Scientist: The target is the ubiquinone/menaquinone biosynthesis C-methyltransferase UbiE from Rhodopseudomonas palustris: MTEPGETTHFGYRDVPLDEKQTLVNDVFHSVAGRYDLMNDLMSGGMHRLWKDVMITTLNPPRDDTPFRLLDVAGGTGDISFRAAKASGAGFHSTVCDINTDMLEVGRQRAVERNLDDKVDFVEGNAESLQFDDRSFDAYTIAFGIRNVPRIDLALKEAYRVLKPGSRFLCLEFSSVDVPGLSKLYDLFSFKVIPEIGRVVTGDADSYQYLVESIRKFPKPYDFAEMMRDAGFARANWQVMSGGIVALHSGWRL

The starting design is a 94-residue minibinder: DLKKELKKYFEDEDDPEFAKYMKELFKALEKGDFEKFFEVFAEYLIEYEGVDPKYAKEIVEVLKKVLKKLSPEERKDFLLFIIYLLFMEHVERR

Where do they meet?

Colleague: Mainly on a hydrophobic, largely helical surface of the target. The binder's fourth helix lies against target L37, L41, I196, V199 and V200, and its fifth against target M46, L181, L184, F188 and V192. The structures and binding outcomes are all computed, not measured.

Scientist: In the starting design, binder Y84 touches target L181, and both Y84 and binder E92 hydrogen-bond to target S241. In which direction does Y84F/E92L push binding?

Colleague: Downward, in the prediction. F84 keeps target L181 and L92 reaches target L49, but the hydrogen bonds to S241 vanish, which may cost more than the new packing repays.

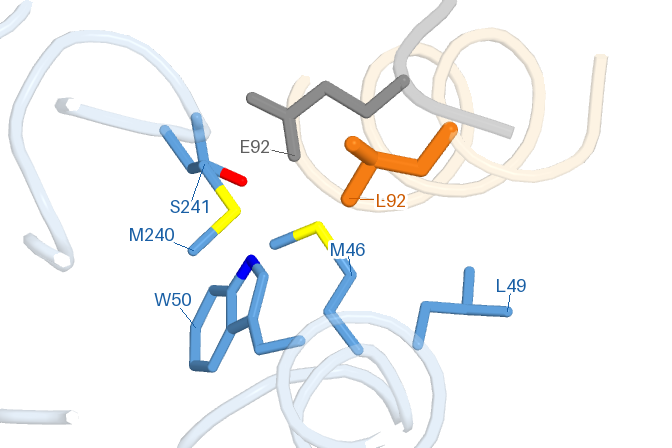
E92L near target M46, L49 and S241, with the old side chain gray, the new one orange and target residues blue. Here and below, any dashes link polar atoms that lie close in one sampled model; some don't hold up in repeat predictions, and the text doesn't count them.

Scientist: Binder D77 forms a salt bridge with target K183 and rests on L184. Before I order D77E/E92L, which again replaces the S241 partner, does it hurt binding?

Colleague: Yes, predicted binding suffers. E77 preserves both contacts, while L92 again trades target S241 for L49. That shared trade is a suspect, though E92L never appears alone.

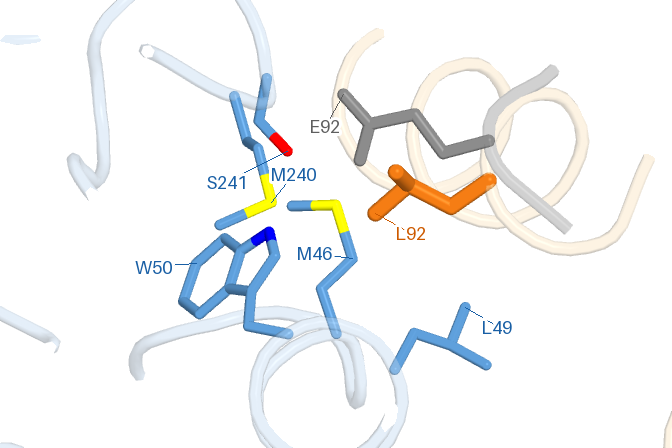
E92L beside target M46, L49 and S241.

Scientist: Binder V51, in a loop, has no steady target contact, and E89, in the fifth helix, lies against target M46. Does V51Y/E89H improve affinity?

Colleague: Yes, predicted affinity improves, and this candidate becomes the current lead. Y51 only grazes target R48, while H89 covers both M46 and L49. A largely neutral ring plausibly suits those greasy side chains better than a carboxylate, but either substitution could be responsible.

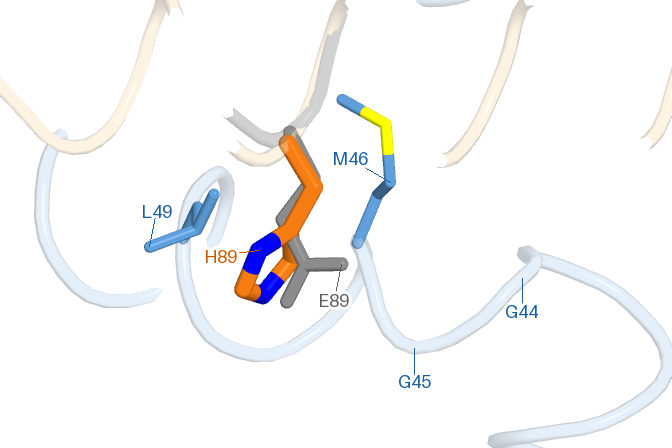
E89H beside target G45, M46 and L49.

Scientist: Binder L2, in the first helix, touches target L181, and E92 still bonds to target S241. Say what L2I/E92I does to the interaction.

Colleague: It loosens the modelled interaction. I2 moves to target L184, and I92 exchanges S241 for M46 and L49, while binder R93 loses L49. The missing hydrogen bonds may matter, as may isoleucine's poorer fit to helices.

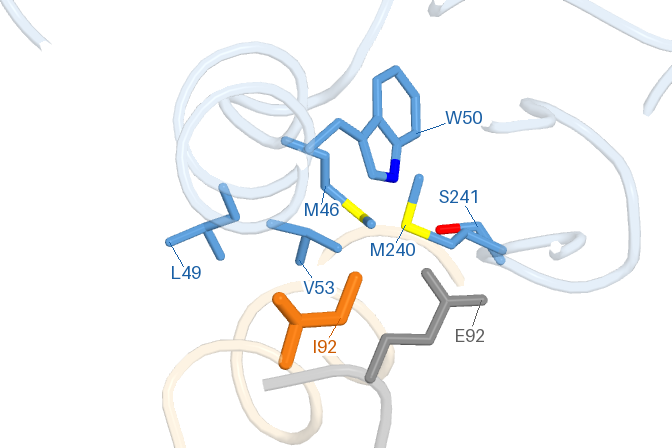
E92I among target M46, L49 and S241.

Scientist: In the current lead, binder E58 has no steady contact, while E74 touches target L187 and pairs with K191. What happens to affinity with E58Q/E74D?

Colleague: Predicted affinity holds steady, so the lead stays. Q58 picks up target V27, and the shorter D74 retains L187 and the salt bridge. Either acid seems able to serve there.

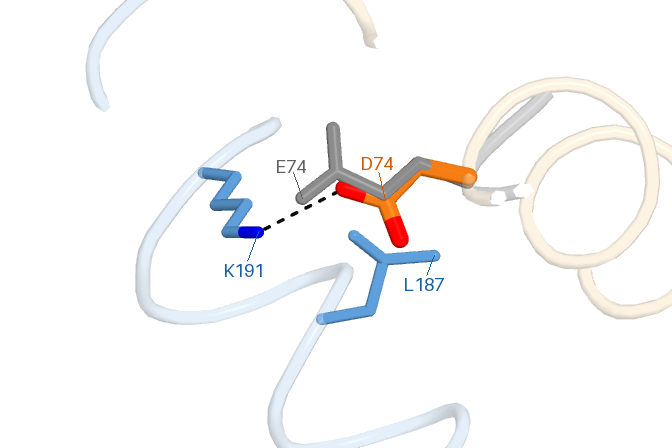
E74D next to target L187 and K191.

Scientist: Binder Y55 sits on target L37 and hydrogen-bonds to D40, and the binder's loop residue L70 touches target K191. Does Y55L/L70I compromise binding relative to the current lead?

Colleague: Yes, severely, by prediction. I70 keeps its contact, but L55 has no steady partner. The likelier cause is losing tyrosine, whose ring supplies packing while its hydroxyl reaches the target's aspartate.

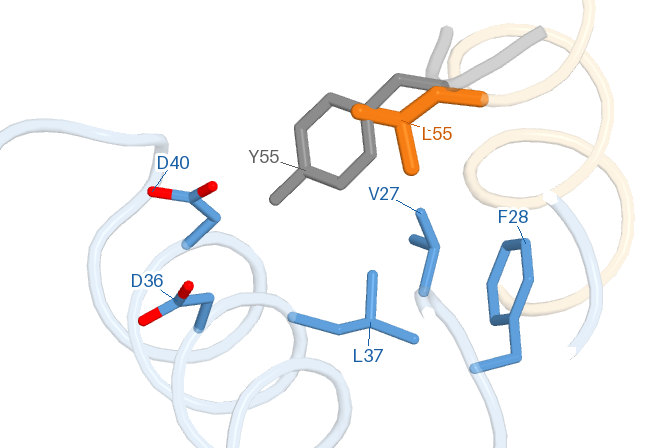
Y55L near target D36, L37 and D40.

Scientist: Back to binder Y84, against target L181, and E92, both hydrogen-bonded to target S241. Which way does Y84I/E92L push binding?

Colleague: Upward, in the prediction, making this the current lead, with V51Y/E89H carried along. I84 keeps target L181, and L92 contacts both M46 and L49. Binder M88 gains target L181 and H89 gains target G45, although D77 loses its salt bridge.

So the S241 hydrogen bonds appear dispensable. Perhaps the smaller residue at 84 lets the helix settle closer. The earlier E92L candidates also lacked V51Y/E89H, however, so no single substitution gets the credit.

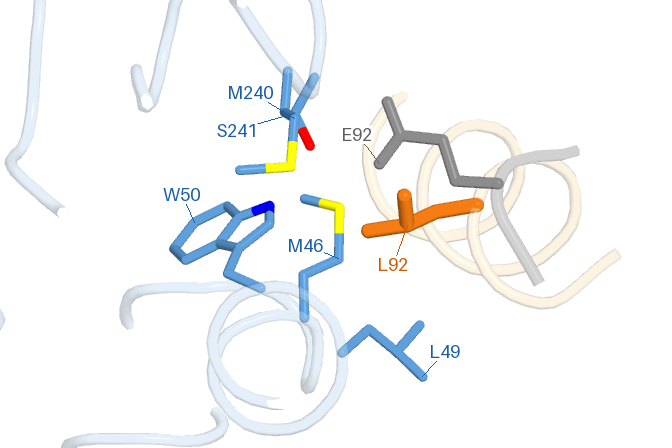
E92L with target M46, L49, W50 and S241.

Scientist: Binder L2 now lies against target G180 and L184, and binder K4 has no steady contact. Would L2F/K4D hurt binding?

Colleague: No, it's predicted to be essentially neutral, and isn't kept. F2 shifts to target L181, apparently swapping one hydrophobic contact for another, and D4 has no steady partner either.

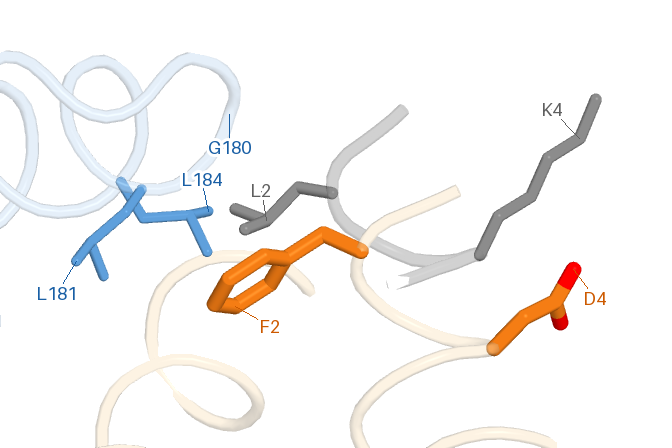
L2F/K4D near target G180, L181 and L184.

Scientist: Binder Y55 holds target L37 and D40, and L85, in the fifth helix, nestles against target G44 and F188. Does Y55R/L85Q improve affinity?

Colleague: No, predicted affinity drops sharply. R55 keeps target L37 and forms a salt bridge with D40, but comes close to the like-charged R48. Q85 leaves leucine's contacts for a hydrogen bond to target S241. The new polar bonds probably cannot offset the repulsion and lost hydrophobic packing.

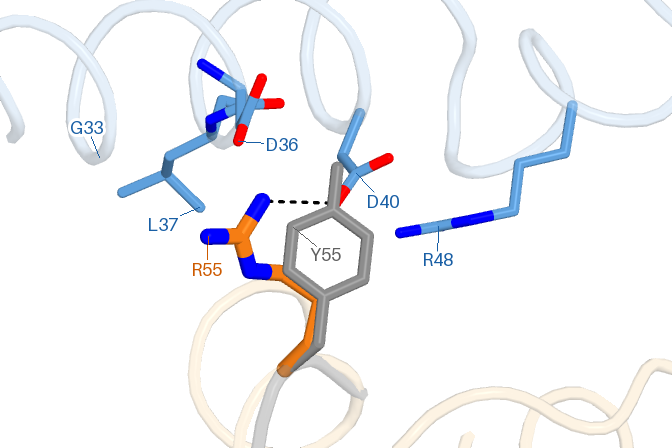
Y55R near target L37, D40 and R48, with the old binder laid onto the new pose.

Scientist: Take binder L2 again, on target G180 and L184, with binder Y9, which has no steady contact. What does L2F/Y9K do to the interaction?

Colleague: Nothing notable; the modelled interaction holds and the lead is unchanged. F2 touches target L184 this time, and K9 makes no lasting contact. Position 2 seems to accommodate a ring without profiting from it.

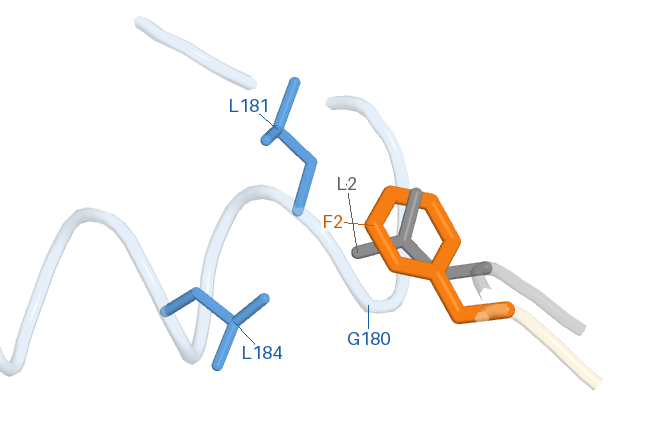
L2F beside target G180, L181 and L184.

Scientist: Binder F34, in the third helix, has no steady target contact, unlike Y55 with its hold on target L37 and D40. What happens to affinity with F34Y/Y55R?

Colleague: Predicted affinity falls. Y34 makes no steady contact, and R55 keeps target L37 but pairs with D36 instead of D40. Even with another new salt bridge, from binder K69 to target E195, arginine seems a poor replacement for tyrosine, though F34Y could act through the fold.

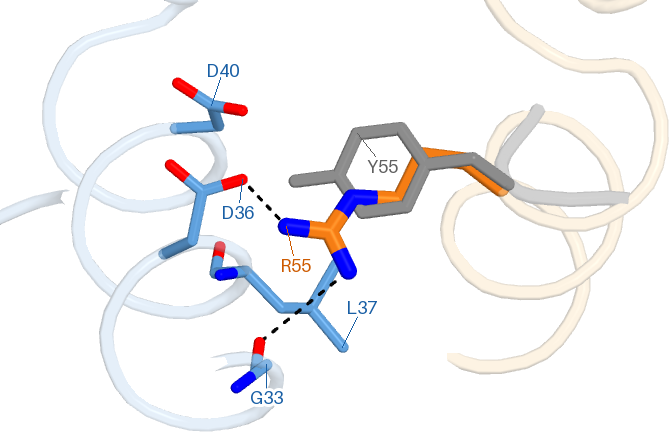
Y55R near target D36, L37 and D40.

Scientist: Binder I59 just brushes target L37 and L41, and L85 rests on target G44 and F188. Does I59M/L85Q compromise binding relative to the current lead?

Colleague: Yes, the predicted loss is large. M59 gains firmer contact with target D40 and L41, but Q85 only skims G44, F188 and their neighbours. Both L85Q candidates fare badly, suggesting that this spot wants a nonpolar side chain.

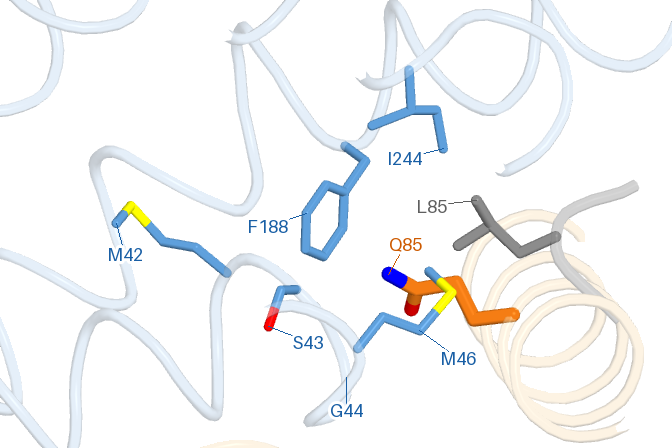
L85Q among target G44, M46 and F188.

Scientist: Binder F81 contacts target L181, L184, Y185 and F188, and H89 covers target G45, M46 and L49. In which direction does F81L/H89T push binding?

Colleague: Steeply downward, in the prediction. L81 retains only target F188, and T89 loses G45. Both side chains shrink, but I suspect F81L more, since leucine cannot span the hydrophobic patch as the ring does.

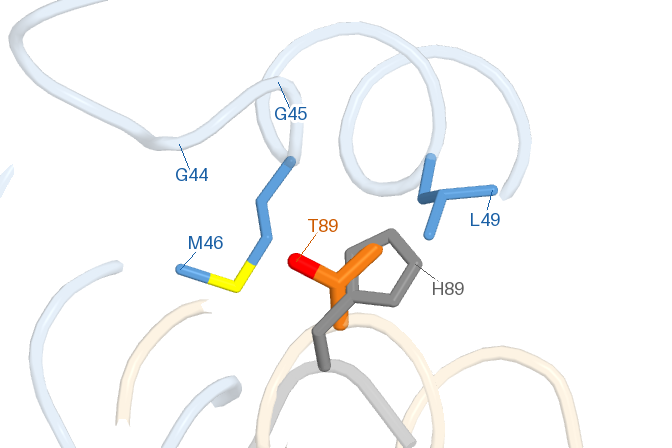
H89T beside target G45, M46 and L49.

Scientist: Binder V62 fits among target L41, I196, V199 and V200, and binder F78 touches target V192. Before I order V62A/F78Y, does it hurt binding?

Colleague: Yes, predicted binding suffers badly. A62 hardly reaches target L41, V199 and V200, Y78 stays on V192, and the binder shifts position. Alanine probably underfills the hollow, though the added hydroxyl at 78 may also contribute.

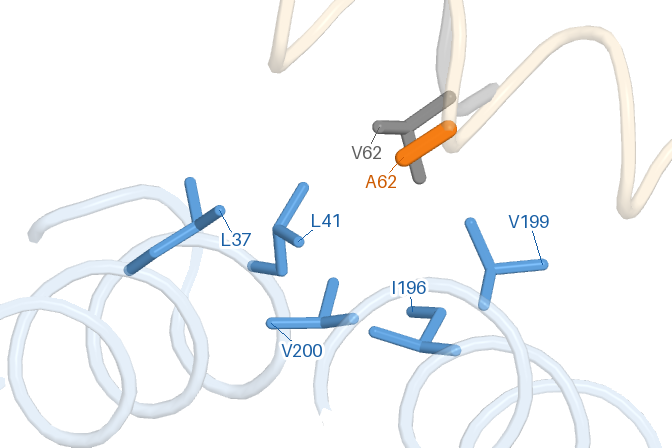
V62A among target L41, I196, V199 and V200.

Scientist: With binder L2 on target G180 and L184, and L85 on target G44 and F188, does L2Q/L85K improve affinity?

Colleague: No, predicted affinity plunges. The binder has no reliable modelled placement, so there are no new contacts to interpret. Burying lysine's charge beside target F188 would plausibly be costly, and L2Q removes a hydrophobic side chain too.

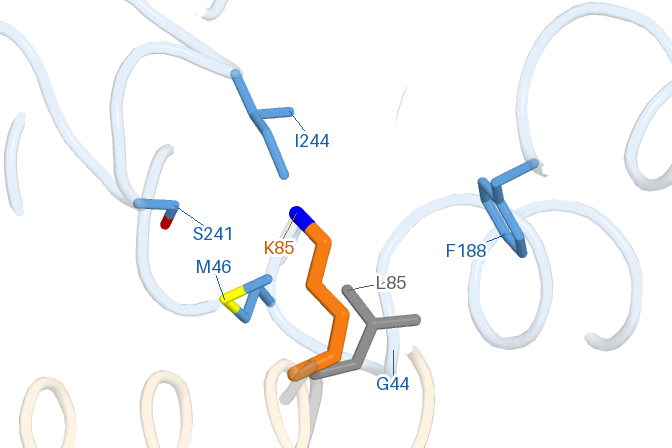
L85K near target G44, M46 and F188, with the variant laid onto the earlier design's pose.

Scientist: Binder V66 touches target V192, E195 and I196, and L92 lies on target M46 and L49. Say what V66K/L92F does to the interaction.

Colleague: It's predicted to loosen it greatly. Again the binder cannot be placed with confidence, so contacts offer no explanation. Lysine might seem a partner for target E195, but its other neighbours would be hydrophobic. The bulkier F92 could also interfere.

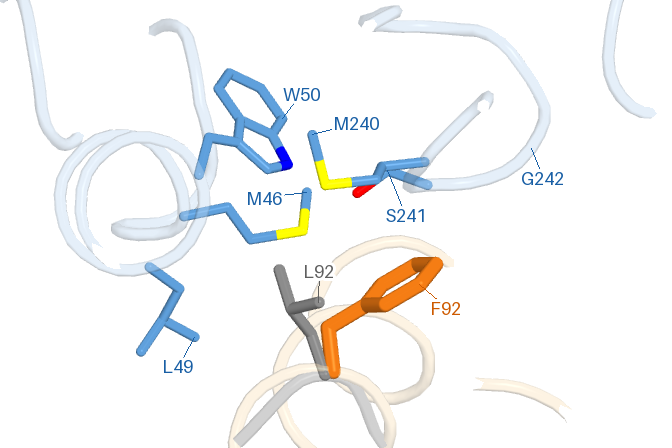
L92F near target M46, L49 and W50, with the variant laid onto the earlier design's pose.

Scientist: Which design comes out best, then?

Colleague: The one carrying V51Y/Y84I/E89H/L92 from the two retained candidates, V51Y/E89H and Y84I/E92L. It has a confidently modelled interface and is predicted to bind better than the start: DLKKELKKYFEDEDDPEFAKYMKELFKALEKGDFEKFFEVFAEYLIEYEGYDPKYAKEIVEVLKKVLKKLSPEERKDFLLFIIILLFMHHVLRR

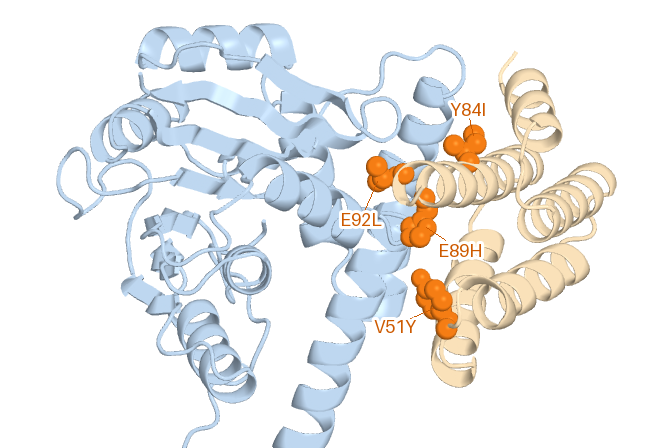
The final complex, with the target pale blue, the binder pale orange and side chains that differ from the start as orange spheres.

Scientist: What does this target want from a binder?

Colleague: The predictions favor continuous hydrophobic packing along two helices, with the caution that every substitution comes paired. On the binder's fourth helix, they favor tyrosine at 55 for target L37 and D40, and valines at 62 and 66 for the patch around target I196. On the fifth, they favor an aromatic ring at 81 across target L181, L184, Y185 and F188, and leucine at 85 against target G44 and F188. H89 and L92 cover target M46 and L49, but leucine at 92 comes out ahead only alongside I84 and V51Y/E89H.

The edges look more forgiving: binder position 2 accepts leucine or phenylalanine, and 74 accepts either acid opposite target K191. The predictions argue against replacing Y55, shrinking 62 or 81, and putting polar or charged side chains at 66 or 85. An added hydrogen bond or salt bridge does not appear to make up for lost packing on this surface.